Side-chain swaps in a nanobody against a Thermus GAF domain-containing protein

A proline set in a helix was the most distinctive residue of the site on this target, a GAF domain-containing protein from Thermus. Nonpolar side chains, glutamines and glutamates surrounded it, and a loop and short strand extended the surface. All structures and outcomes described here were predicted by computation, and none was measured.

Target sequence: MGSPPGTHLPQALLPLLRQGLTGLPKALEGVAQALEAHRAYLFRLEERQGTWYTSQLAEWAGEGVSPQIQNPALQDLPMEEAGYGRWLRRFLANQSVGGPVAAFPQEEQPLLLAQEIQSLLVVPIFVEGRLWGFLGVDDCLRERQFTQEEEALLRLLAEALAQTLELWERARWLGF

Starting nanobody: EVQLVESGGGLVQAGGSLRLSCVASGITLGNGLMAWYRQPPGNERDWVATILNTYTYYADSVKGRFTVSRDNAKNTLYLQMNSLEPEDTATYYCWDNRRKIWGQGTLVTVSS

Residues were numbered sequentially along each chain, not by an antibody scheme. Initially, binder L33, A35 and T50 met the proline, target P110. Binder Y37, W95, N97, K100 and W102 gathered around target Q106 and E107, and binder W47 covered target L113 and A114. In the binder's CDR2, L52, Y55 and Y57 faced the target loop from N71 to A73. Each trial altered the baseline, meaning the best binder design up to that point.

Trial 1. The swap was L to Y at position 52, where the leucine had rested against target A73. Grafting it onto the baseline greatly improved the predicted grip. The tyrosine kept that contact and also reached target L77, probably because its ring spanned more of the nonpolar surface between loop and strand. This variant became the baseline.

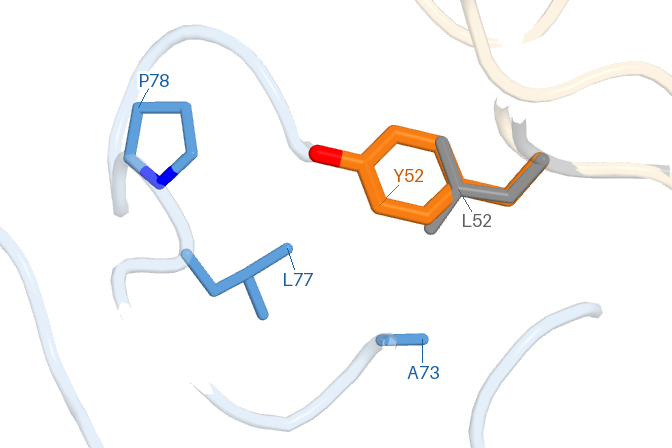
L to Y at position 52, with the old side chain gray, the new one orange, and target A73, L77 and P78 blue. The close-ups each come from a single predicted structure, whose polar contacts are dashed; the discussion ignores those that don't recur across predictions.

Trial 2. A to S at position 35 altered a CDR1 residue that had touched target P110. The swap severely compromised predicted affinity, and the binder could not be placed reliably. Because serine is only slightly larger, the likely cost was burying a polar hydroxyl against the proline ring.

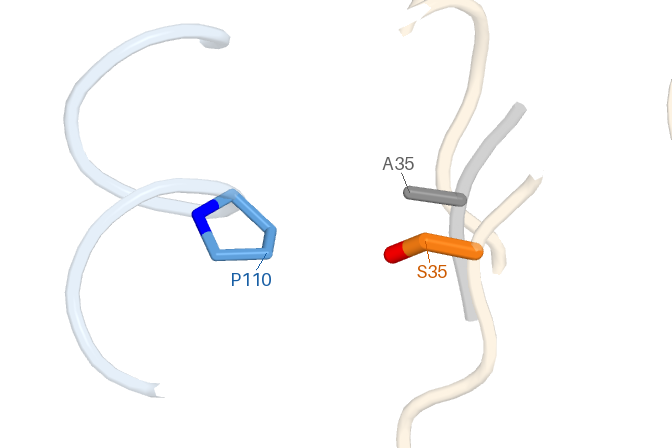
A to S at position 35, beside target P110.

Trial 3. The swaps were N to R at position 53, Y to M at position 55 and R to N at position 99. Only the tyrosine had made a consistent contact, with target P72. In the model, the set appeared to leave the nanobody better at binding, and it was carried forward. R53 formed hydrogen bonds to the backbone of target Q75 and D76, M55 lay against target P72 and A73, and N99 stayed uninvolved. Arginine's long reach plausibly helped, although no swap was tested alone.

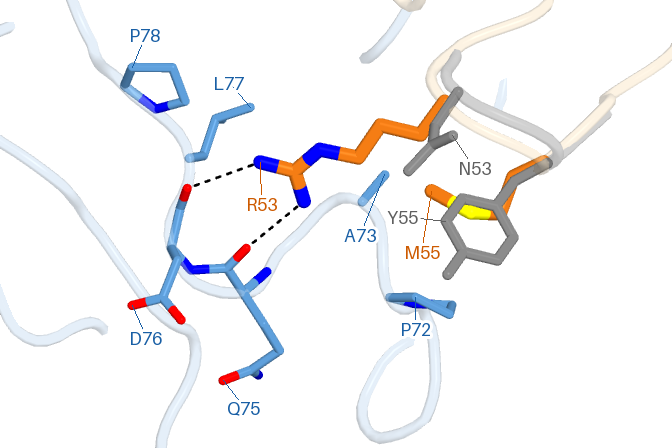
N to R at position 53 and Y to M at position 55, with target P72, A73, Q75 and D76.

Trial 4. T to Y at position 50 accompanied Y to W at position 57 and N to D at position 97. The old residues had all made hydrogen bonds: T50 to the backbone of target P110, Y57 to target N71, and N97 to the backbone of target A82 and E107. Binding was expected to fall sharply, and no dependable pose emerged. Crowding by the larger rings, or repulsion between the aspartate and target E107, may have been responsible.

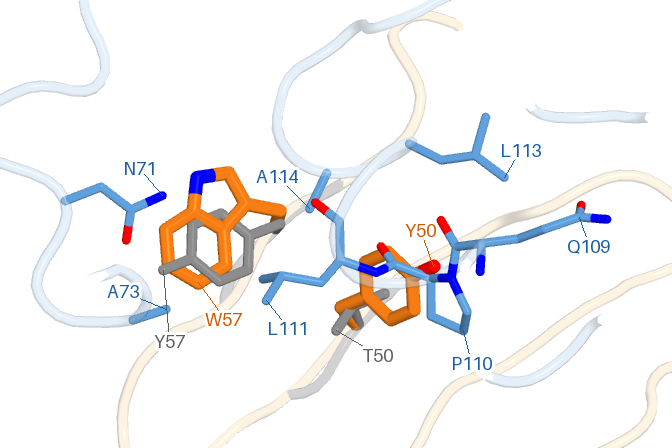
T to Y at position 50 and Y to W at position 57, overlaid on the baseline pose near target N71, P110 and A114.

Trial 5. This trial combined L to H at position 33, T to N at position 50 and R to Y at position 98. Binder L33 and T50 had bordered target P110, while R98 had grazed target E81. The variant was predicted to bind far more weakly than the baseline. Its placement was uncertain, but the more polar groups may have suited the proline's surroundings poorly.

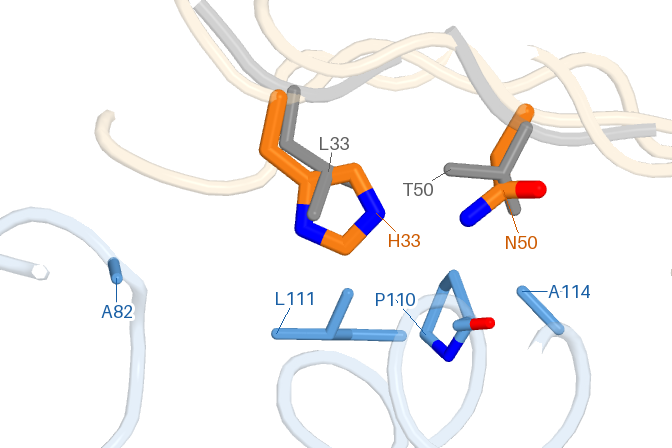
L to H at position 33 and T to N at position 50, near target P110 and L111.

Trial 6. Y to R at position 52 replaced the ring lying across target A73 and L77. The swap greatly loosened the modelled grip. The arginine only brushed target A73, L77 and P78, and neighboring binder R53 lost its hydrogen bonds to target Q75 and D76. This suggested that the tyrosine both covered the nonpolar patch and steadied its neighbor.

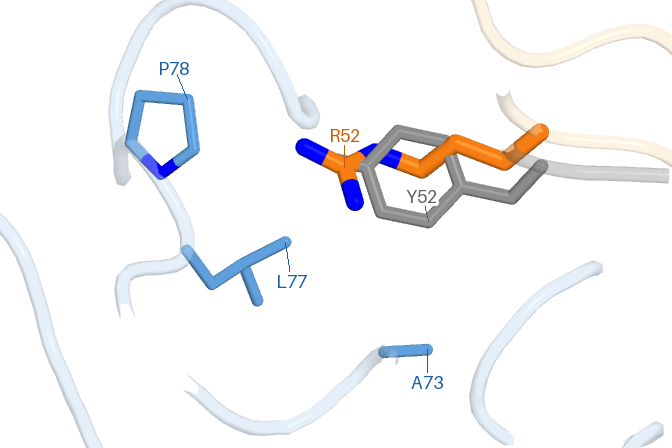
Y to R at position 52, with target A73, L77 and P78.

Trial 7. The swaps were A to L at position 35, R to Y at position 98 and K to L at position 100. The alanine had touched target P110, the arginine had skimmed target E81, and the lysine had formed a salt bridge with target E107. Together they severely compromised computed affinity, leaving no trustworthy pose. Bulk against the proline and loss of the charge pair were both plausible causes.

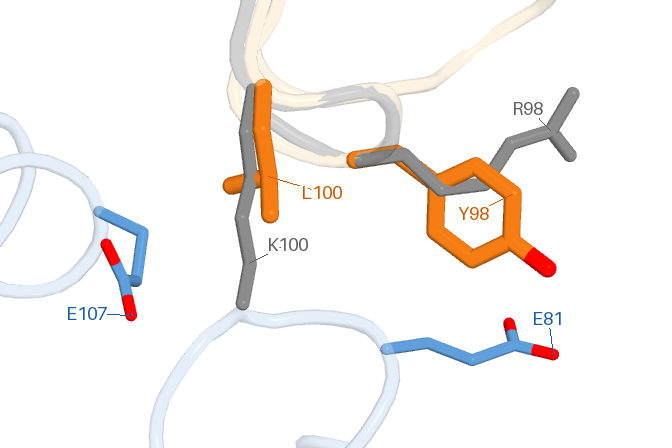
K to L at position 100 and R to Y at position 98, overlaid on the baseline pose near target E81 and E107.

Trial 8. T to Y at position 50 came with R to Y at position 53 and M to S at position 55. On the target, the threonine had engaged P110, the arginine Q75 and D76, and the methionine P72 and A73. In the model, the nanobody appeared far worse at binding, and it moved to another surface. There Y50 met target E149, A152 and L153, Y53 touched target R18, and S55 hydrogen-bonded to target E159. These contacts probably reflected a lost fit at the original site.

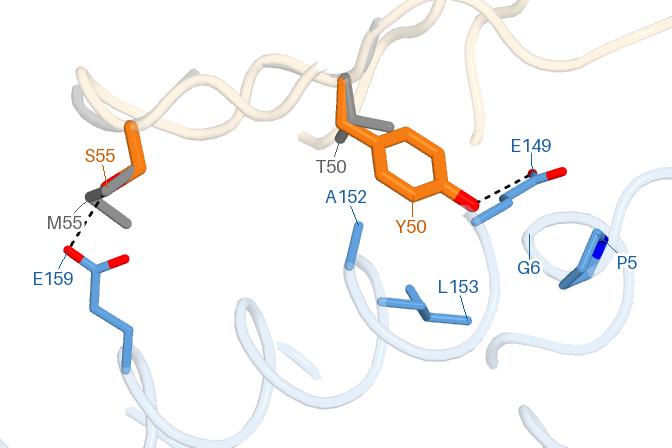
T to Y at position 50 and M to S at position 55, with the old binder overlaid on the variant's pose near target E149, A152, L153 and E159.

Trial 9. This trial joined Y to S at position 57, R to G at position 98 and K to N at position 100. Binder Y57 had contacted target N71 and A114, R98 had grazed target E81, and K100 had paired with target E107. The model expected binding to fall steeply and gave no reliable placement. Removing positive charges near the glutamates may have contributed.

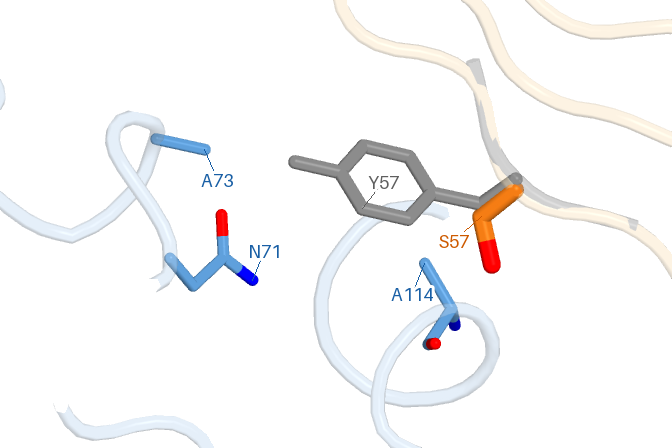
Y to S at position 57, overlaid on the baseline pose near target N71, A73 and A114.

Trial 10. Y to G at position 57 removed a side chain that had hydrogen-bonded to target N71 and leaned on N71 and A114. The variant was predicted to bind more strongly and became the baseline. Glycine scarcely reached target A114, but binder T50 and M55 now met that residue, and binder L33 gained target L111. M55 gave up target P72. Removing the ring apparently let the binder settle closer to the helix, outweighing the lost hydrogen bond.

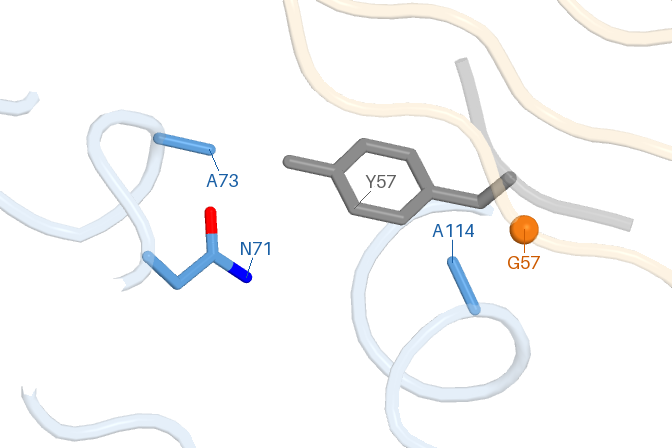
Y to G at position 57, with target N71, A73 and A114.

Trial 11. W to N at position 95 replaced the CDR3 ring that had lain against target Q106 and E107. The swap greatly loosened the predicted grip. Asparagine kept only a glancing contact with target Q106. Binder K100 no longer nestled against target E107, and target L111 passed from binder L33 to M55. The broad indole had probably supplied a surface that a small amide could not.

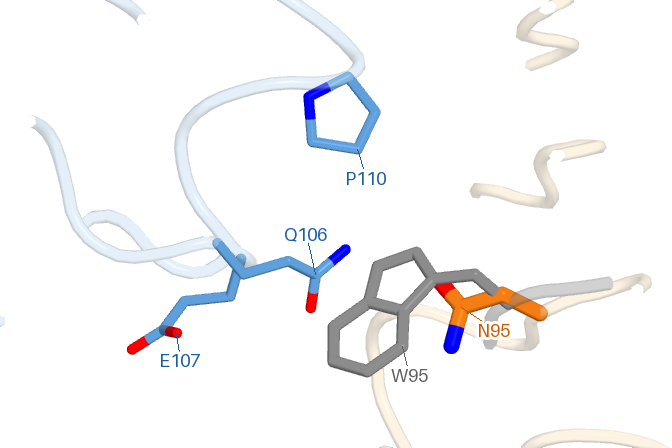
W to N at position 95, with target Q106, E107 and P110.

Trial 12. W to T at position 95 put a small, branched residue in place of the same ring over target Q106 and E107. Predicted affinity was severely compromised. Threonine made no lasting contact, and binder L33 lost target P110 and L111. Both replacements thus disturbed L33, suggesting that the tryptophan also supported the surrounding interface.

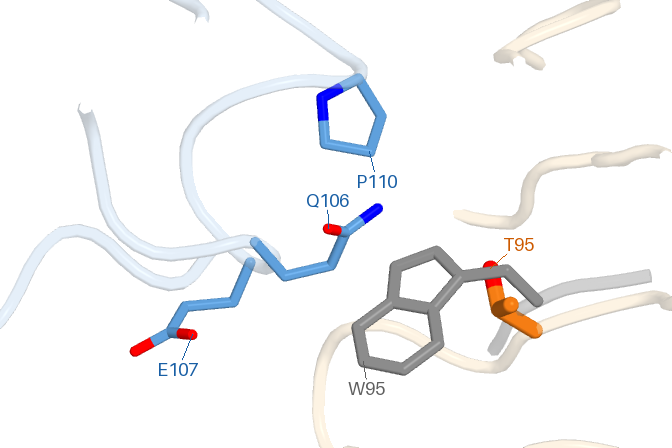
W to T at position 95, with target Q106, E107 and P110.

Trial 13. The swaps were Y to I at position 52, M to Y at position 55 and R to A at position 98. Binder Y52 had covered target A73 and L77, M55 had touched target A73 and A114, and R98 by now formed a salt bridge with target E81. The modelled nanobody appeared far worse at binding and had no settled pose. The lost ring, the lost charge or the added bulk at position 55 could each have mattered.

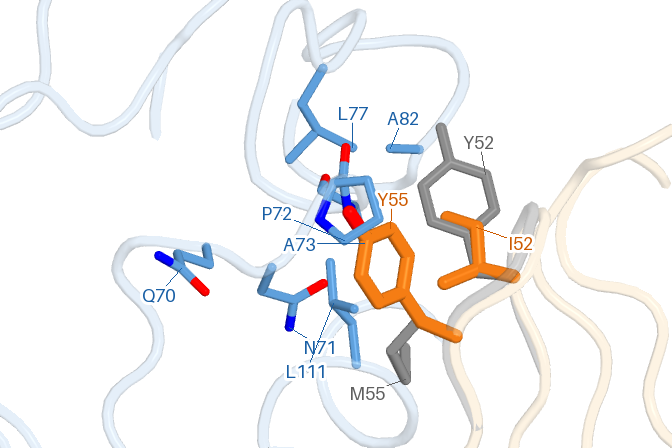
M to Y at position 55 and Y to I at position 52, overlaid on the baseline pose near target P72, A73 and L77.

Trial 14. Y to R at position 52 was repeated on the baseline carrying G57, again replacing the ring over target A73 and L77. Binding was expected to fall, though less steeply than in trial 6. The arginine touched target A73 and hydrogen-bonded to its backbone but missed L77, and binder R53 lost its bond to target D76. The new polar contact apparently could not compensate.

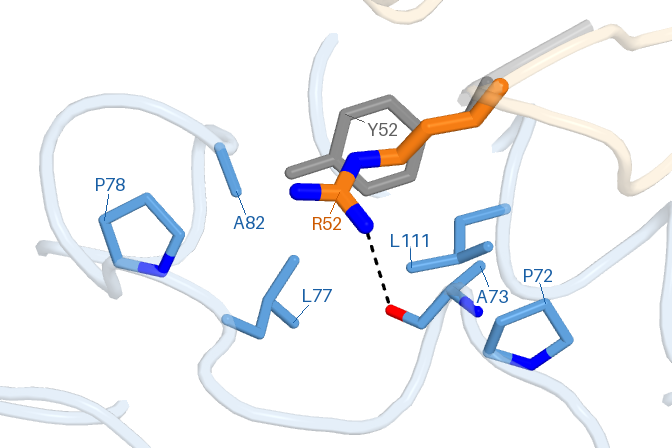
Y to R at position 52, with target P72, A73, L77 and P78.

Trial 15. R to K at position 53 accompanied T to S at position 54 and G to A at position 57. The arginine had bonded to the backbone of target Q75 and D76, while T54 and G57 had brushed target P72 and A114, respectively. Predicted binding was roughly on par with the baseline, which was retained. Lysine lost the hydrogen bonds, serine still grazed target P72, and alanine met target A114 more fully. Either a gain offset a loss, or the arginine's bonds contributed little.

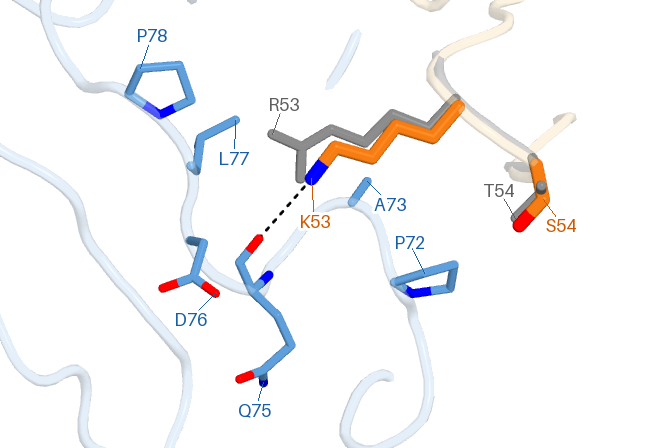
R to K at position 53 and T to S at position 54, with target P72, Q75 and D76.

Trial 16. A to E at position 35 replaced the methyl group facing target P110. Grafting it onto the baseline greatly loosened the computed grip, and no credible pose was found. As with serine, the position seemed intolerant of a larger, more polar group.

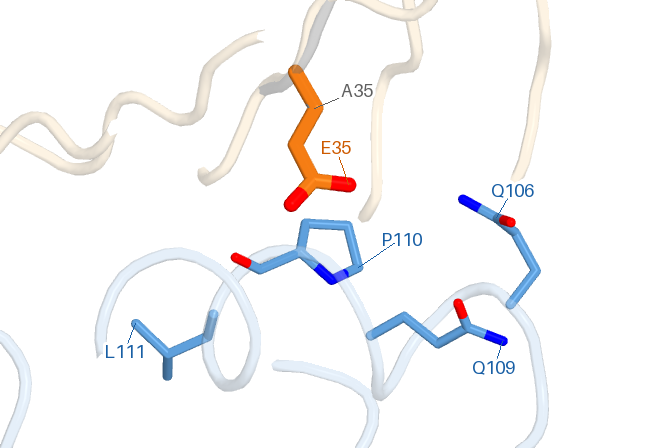
A to E at position 35, overlaid on the baseline pose near target Q106, Q109 and P110.

Trial 17. This trial combined L to F at position 33, T to P at position 54 and G to S at position 57. The leucine had rested on target P110 and L111, and the others had lightly touched target P72 and A114. The swaps severely compromised predicted affinity. With the pose unresolved, contacts could not explain the result, although crowding at position 33 or a distorted CDR2 backbone was possible.

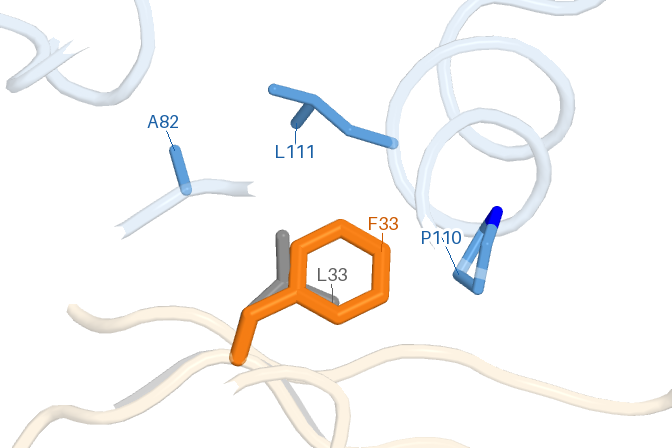
L to F at position 33, overlaid on the baseline pose near target A82, P110 and L111.

The best design came from trial 10 and carried Y52, R53, M55, G57 and N99. It was predicted to bind far better than the starting nanobody, with a confidently modelled interface.

Final nanobody: EVQLVESGGGLVQAGGSLRLSCVASGITLGNGLMAWYRQPPGNERDWVATIYRTMTGYADSVKGRFTVSRDNAKNTLYLQMNSLEPEDTATYYCWDNRNKIWGQGTLVTVSS

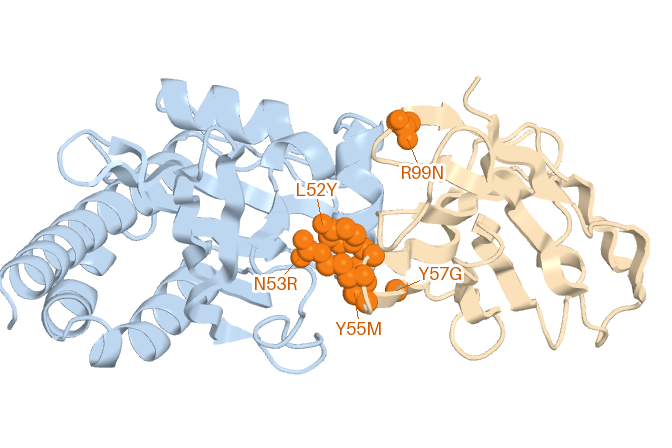
The final complex, with the target pale blue, the binder pale orange, and side chains that differ from the start as orange spheres.

The predictions favored a close, largely nonpolar fit around target P110, provided by binder L33, A35 and T50, with W47 over target L113 and A114. Alanine was strongly preferred to serine or glutamate at position 35. Larger residues at positions 33 and 50 also fared poorly, though they were tried only in combinations. Against target Q106 and E107, the broad ring of binder W95 was strongly favored over small polar side chains.

In CDR2, the predictions favored tyrosine at position 52, spanning target A73 and L77, over leucine or arginine. They preferred glycine to tyrosine at position 57, where alanine was tolerated in one combination. Binder R53 and M55 arrived together with N99, so their separate value remained uncertain.

Binder K63, R98 and K100 paired with target E116, E81 and E107, respectively, while binder Y37 and N97 supplied hydrogen bonds, although none was tested alone. Overall, the predictions favored keeping those polar partners and the rings at positions 52 and 95, keeping position 57 small, and avoiding added bulk or polarity beside the target's P110.